# Shaping an antibody against an SMP-30/Gluconolactonase/LRE-like protein

The target is an SMP-30/Gluconolactonase/LRE-like region domain-containing protein from a Phycisphaerales bacterium, possibly just one domain of it. Its site spans strands and loops that mix hydrophobic side chains, charged groups and accessible backbone.

Target sequence: MHDLDFARADPDGTLWLTAWNGLVALREGAQGAWKIDRTIEVDTPARVTRLLGETASAWYLACDPSVVVRAEKR

Starting antibody Fv: VH: EVQLVQSGAEVKKPGESLKISCQAFGYTFTDYFIEWIRQMPGQGLEWIGLIFPGRTKINYNENFKGQATLSADKSSSTAYLQWSSLKASDTAMYFCARIGYLPSSFGTFDYWGQGTMVTVSS VL: DVVMTQTPLSLPVTPGEPASISCTSGQSVVDSQGNTWLHWYLQKPGQSPKLLIYKASNRASGVPDRFSGSGSGTDFTLKISRVEAEDVGVYFCSQTLYLQRTFGQGTKLEIK

A model of the two together, with the target as the first chain:
């Protein structure tokens, strides 16, 4: 049972939680406890609803109502 | 102005149940997490759990699973904490708090309700 | 659970003098990007806690600049450069790196 709304689970074990203008990545830390690994924040008024994909240089995010946003990795 | 207004103080006996309300004003209720924290007399703060009303997603402090139940009513912009089978040791001030929705502010408690004092005594 | 330890637990201060509160976490509260998930709250007498400092060093809206936070990894400090009567209350540190949120025991600041 998922206690939080996760956007997806990645093959490397990362779980992504949606947040209004971005995403929060969770990973299993020391002693099996889940912790924040990193966040993605985009400068957009649209609500981020889902991580669609990831390349070496960018994240691709679905936003309400039907917009795809490309967020550059730093 | 953002405000969280909680239901009034309650006096309970051991074994009874509890339902506290936390009504949100001044912001879009479904856009923010609501977290519940309690403060026992003369003691620190304990995190109870969180709810995201927009998708009815819930996570509990492991120590309170089976005792605490969180819920929300979107139409009234109200979050609820239910507590089953109260014990004297559950006497505490119970707070609801809104957390930041942005990834950078996730987990910070930017607005708190006024608290609901719950006294459990025989 | 990540244990958060505050010192001192009681802090009497003469008005106008500085104050310093320490918070130590049992584990690092820093994420892979270097963001620190350590926050400070003040609970004034008879009130709910209010956010003072977020992510170790950022003042929340409306918080006077006499409050500052610093630290990294597991060791954190809240400083008040010049204590005023309105600063009395209990100060809590909190970590939110882990889903299981935890708080320090609290430091009661009083005017002596």

All structures here come from a model, and every effect on binding is a prediction drawn from them rather than a measurement. Antibody residues are marked heavy or light, and unmarked residues belong to the target. Numbering runs sequentially along each chain. Each round edits the parent sequence, the best design so far.

## Round 1

Q: What happens with heavy Y101N and light Y98S/L99G?

A: The modelled interface deteriorates. In the parent sequence, heavy Y101 rests against W20, light Y98 against A33 and K35, and light L99 pairs its backbone with W34. The variant cannot be placed reliably, so lost packing and glycine's flexibility are only possible causes.

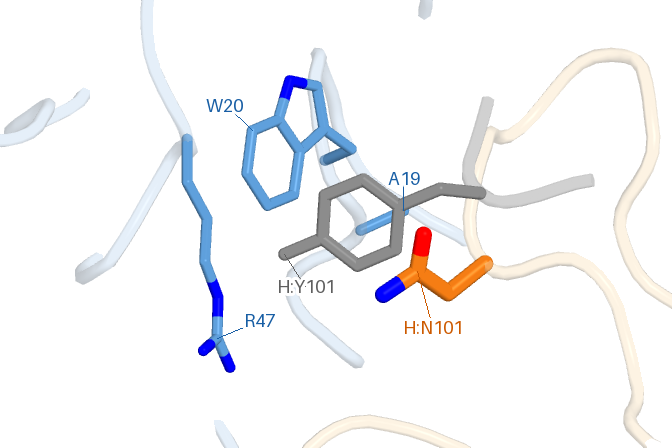
Heavy Y101N near A19, W20 and R47, with the old side chain gray, the new one orange and target residues blue. Here and below, any dashes link polar atoms that lie close in one sampled model; the text counts only contacts that most of the models share.

## Round 2

Q: Does heavy I58T, in CDR-H2, make a difference?

A: The modelled interface holds about level, and the parent sequence stays. Either residue hydrogen-bonds to D3 backbone to backbone, which plausibly makes the side chain secondary. Elsewhere, packing gains at F6 and R47 accompany losses at D5 and N21.

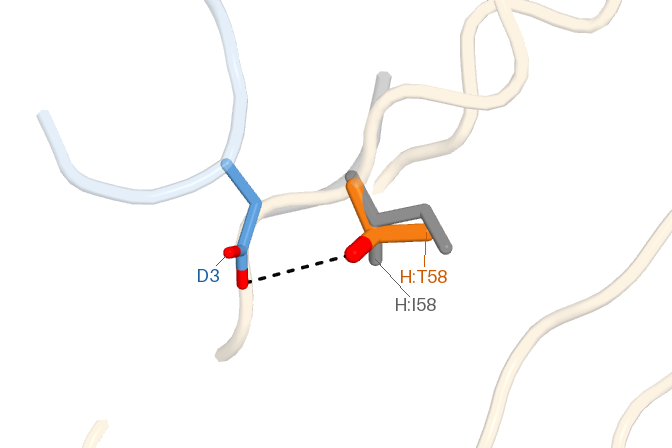
Heavy I58T beside D3, with the old binder laid onto the new pose.

## Round 3

Q: How about heavy D31E/F106I with light S32G?

A: The modelled interface deteriorates sharply, leaving no dependable pose. Heavy D31 had formed a salt bridge with R47, heavy F106 covered V24 and I36, and light S32 hydrogen-bonded to D37. A longer acid, a missing ring or a lost hydroxyl could each contribute.

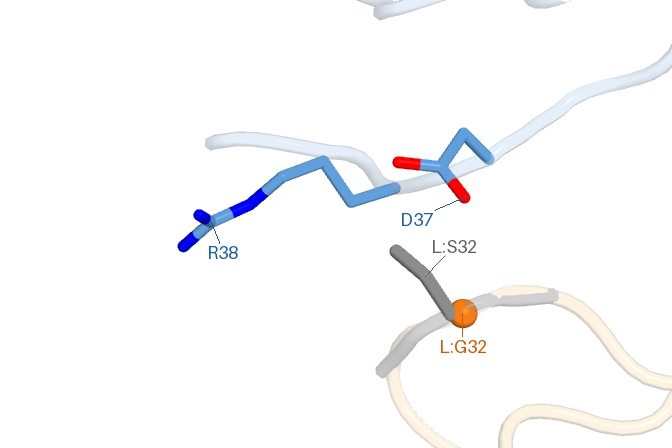
Light S32G beside D37 and R38.

## Round 4

Q: What follows from heavy F33H/P103R and light Y98N?

A: A large deterioration of the modelled interface, with the placement uncertain. Heavy P103 nestles among A19, N21, G22, T39 and E41, where arginine may be too bulky. However, light Y98 also loses its ring, and heavy F33, which grazes L4, becomes more polar.

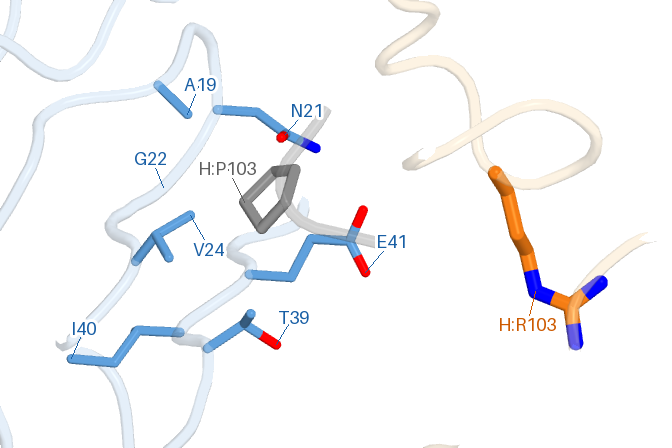
Heavy P103R laid onto the earlier pose, near A19, N21, G22, T39 and E41.

## Round 5

Q: Where do heavy Y101I and light W37Y/L97F lead?

A: The modelled interface deteriorates. In the parent sequence, light W37, a framework residue, lies against I36 and T39, and light L97 against K35 and I36. Reshaping both may disturb that fit, but without a trustworthy pose the cause stays open.

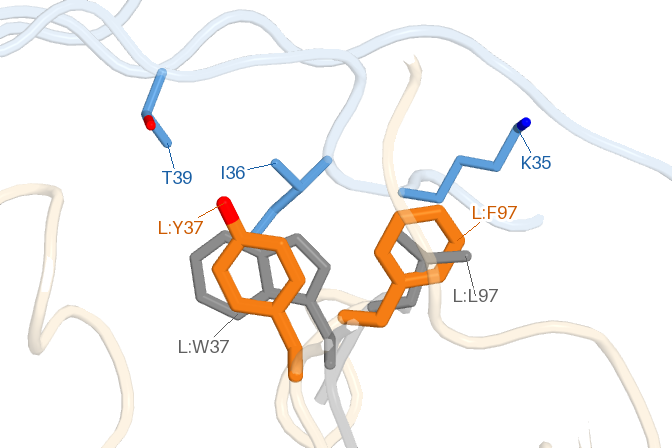
Light W37Y/L97F near K35, I36 and T39.

## Round 6

Q: And heavy L50W/Y101N with light S32N/L99G?

A: Here the modelled interface deteriorates greatly, and no clear pose emerges. Heavy L50, only brushing L4, becomes much bulkier, while the residues meeting W20, D37 and W34 all change. Their effects cannot be separated.

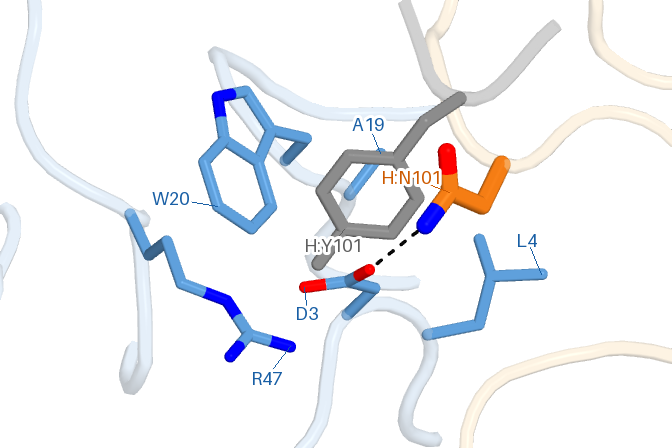
Heavy Y101N, shown with D3, L4, A19, W20 and R47.

## Round 7

Q: What does heavy I58T/Y101I/L102R do?

A: The modelled interface improves, and all three edits enter the parent sequence. In CDR-H3, heavy I101 still packs against W20 and adds a backbone hydrogen bond to it, so a ring seems unnecessary here. Heavy P103 also reaches I40. Yet heavy R102 only skims W20 and N21, and heavy T58 loses the D3 bond. Better seating of the loop may explain the gain.

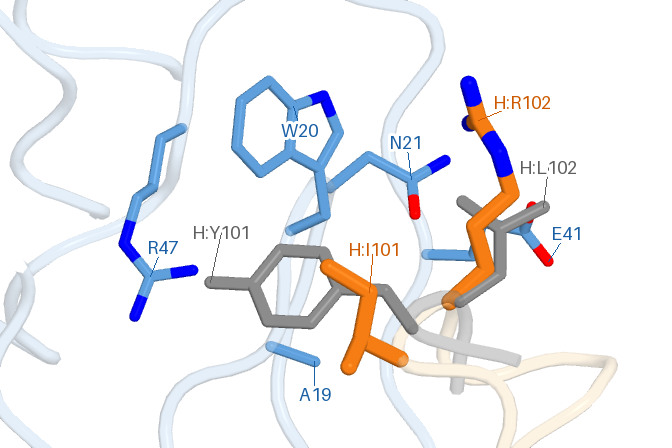
Heavy Y101I/L102R near W20, N21 and E41.

## Round 8

Q: How do heavy G54A/F106V and light L97I/Y98L fare?

A: The modelled interface deteriorates severely, with no reliable placement. Heavy G54 had no stable contact, but heavy F106 and light L97 both met I36, and light Y98 lay along A33 and K35. The replacements are all hydrophobic, suggesting that size and shape matter too.

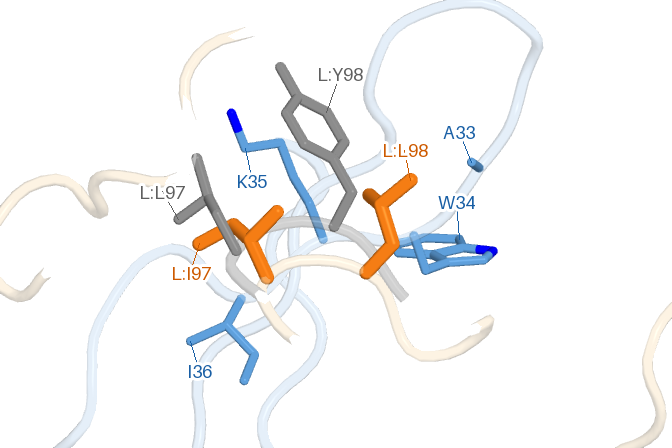
Light L97I/Y98L beside A33, W34, K35 and I36.

## Round 9

Q: What comes of heavy F52Y/R55N with light T96L/Y98W?

A: The modelled interface deteriorates steeply. Beforehand, heavy F52 packs against L4 and light Y98 against A33 and K35, while heavy R55 and light T96 hardly reach the target. Three side chains grow, so crowding is conceivable, but the pose is too uncertain to tell.

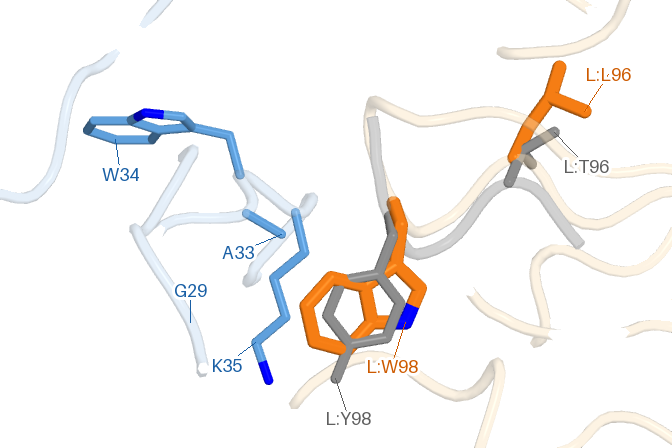
Light T96L/Y98W with G29, A33, W34 and K35.

## Round 10

Q: What about heavy P103V alone?

A: It improves the modelled interface and is carried forward. Valine gives up A19 and I40, keeps N21, G22, T39 and E41, and gains a backbone hydrogen bond to N21. Unlike proline, it has a backbone NH to donate, so it probably adds bonding while remaining compact enough to pack.

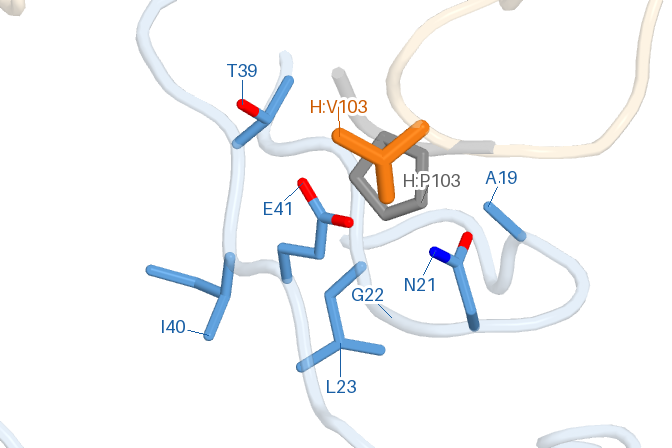
Heavy P103V among N21, G22, T39 and E41.

## Round 11

Q: What if heavy V103P accompanies light W37Y/L97F?

A: The modelled interface deteriorates sharply. Proline forfeits the N21 hydrogen bond, undoing the previous gain, and heavy R102 slips away from N21. Light Y37 retains I36 but loses T39, while light F97 keeps leucine's contacts. The reversal probably contributes, but the light chain's share is unresolved.

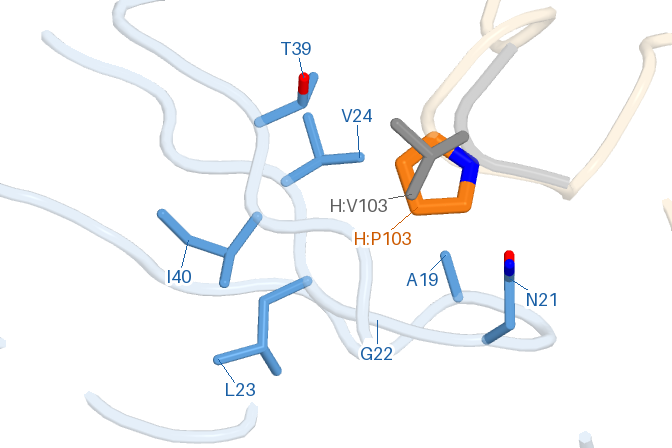
Heavy V103P near A19, N21, G22, T39 and I40.

## Round 12

Q: How does heavy F52D/G54Y/T56S/F109I turn out?

A: The modelled interface improves, so the parent sequence takes all four edits. None of these positions held a steady contact just before. Now, in CDR-H2, heavy D52 forms a salt bridge with R47, and heavy Y54 lies against R47 and T49. An acid and a ring plausibly suit arginine's flat, positive end. Heavy T30 and heavy D31 also gain hydrogen bonds to R47 and W20 respectively, while heavy S56 and heavy I109 make no lasting contact.

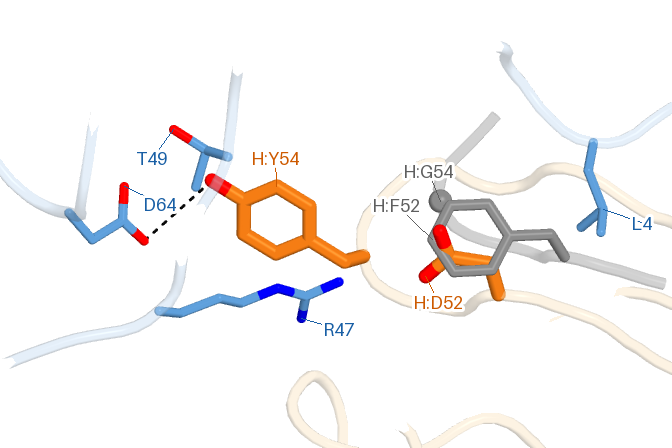
Heavy F52D/G54Y with L4, R47, T49 and D64.

## Round 13

Q: What results from heavy I101Y/R102L/V103S?

A: The modelled interface deteriorates greatly. Heavy Y101 preserves the W20 contacts, but heavy L102 touches only N21. Heavy S103 adds hydrogen bonds to N21 and I40 while losing valine's packing, and light-chain bonds to T39 and A30 disappear. New polar contacts apparently fail to offset these losses.

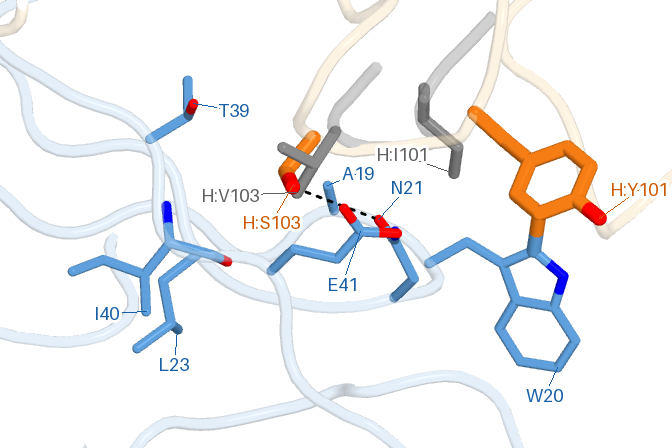
Heavy I101Y/V103S near W20, N21, I40 and E41.

## Round 14

Q: What happens with heavy T108V and light W37Y/T96S?

A: The modelled interface improves, and all three edits are kept. Light Y37 holds I36 but loses T39, light S96 still just grazes I36, and heavy V108 has no stable contact. Heavy F106 gains I36 as heavy V103 loses G22. These shifts do not clearly explain the gain, but light W37Y, present in two earlier setbacks, is evidently tolerable in this company.

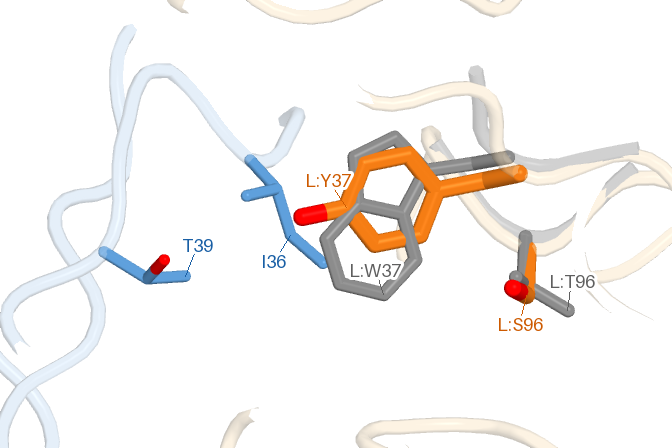
Light W37Y/T96S beside I36 and T39.

## Round 15

Q: What is the effect of heavy Y54D?

A: The modelled interface deteriorates. Aspartate loses the ring's packing against R47 and T49 and forms no salt bridge in exchange. Heavy D31 also releases W20, and heavy R55 its bond to T18. This isolated edit suggests that the position needs packing surface more than negative charge.

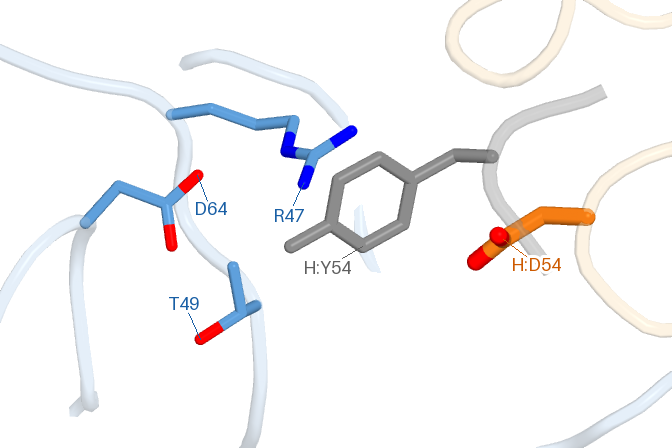
Heavy Y54D near R47, T49 and D64.

## Round 16

Q: How do heavy D31N/F106N and light Y98W compare with the parent sequence?

A: The modelled interface deteriorates. Heavy N31 loses W20, and polar heavy N106 abandons the hydrophobic patch of A19, V24 and I36. Light W98 reaches G29 but drops the hydrogen bond to A30. New salt bridges to D5 and E41 elsewhere seem insufficient compensation.

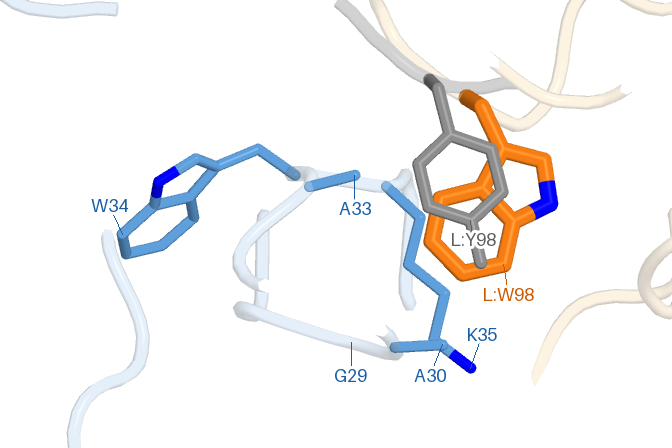
Light Y98W with G29, A30, A33 and K35.

## What this target wants

The best design comes from round 14, with a modelled interface greatly improved over the start. It carries heavy F52D/G54Y/T56S/I58T/Y101I/L102R/P103V/T108V/F109I and light W37Y/T96S.

Final sequence: VH: EVQLVQSGAEVKKPGESLKISCQAFGYTFTDYFIEWIRQMPGQGLEWIGLIDPYRSKTNYNENFKGQATLSADKSSSTAYLQWSSLKASDTAMYFCARIGIRVSSFGVIDYWGQGTMVTVSS VL: DVVMTQTPLSLPVTPGEPASISCTSGQSVVDSQGNTYLHWYLQKPGQSPKLLIYKASNRASGVPDRFSGSGSGTDFTLKISRVEAEDVGVYFCSQSLYLQRTFGQGTKLEIK

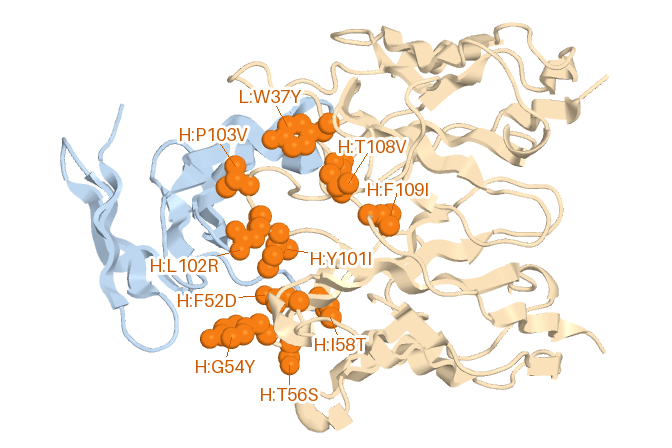
The final complex, with the target pale blue, the binder pale orange and side chains that differ from the start as orange spheres.

The predictions favor a compact hydrophobic residue with a free backbone NH at heavy 103, beside N21, and an aromatic ring at heavy 54, against R47 and T49. Single edits support both preferences.

Less certainly, because the edits came in groups, they favor heavy D52 opposite R47, heavy D31, heavy I101 and heavy R102 around W20, and the ring of heavy F106 over A19, V24 and I36. They also favor preserving the backbone pairing of light L99, light L97 and light S32 with W34, I36 and D37 respectively, with light Y98 packed alongside.

The predictions argue against proline at heavy 103 and aspartate at heavy 54. Combinations that shrink heavy F106, replace light Y98, put glycine into the light chain's backbone pairing or trade packing for polar contacts are likewise disfavored.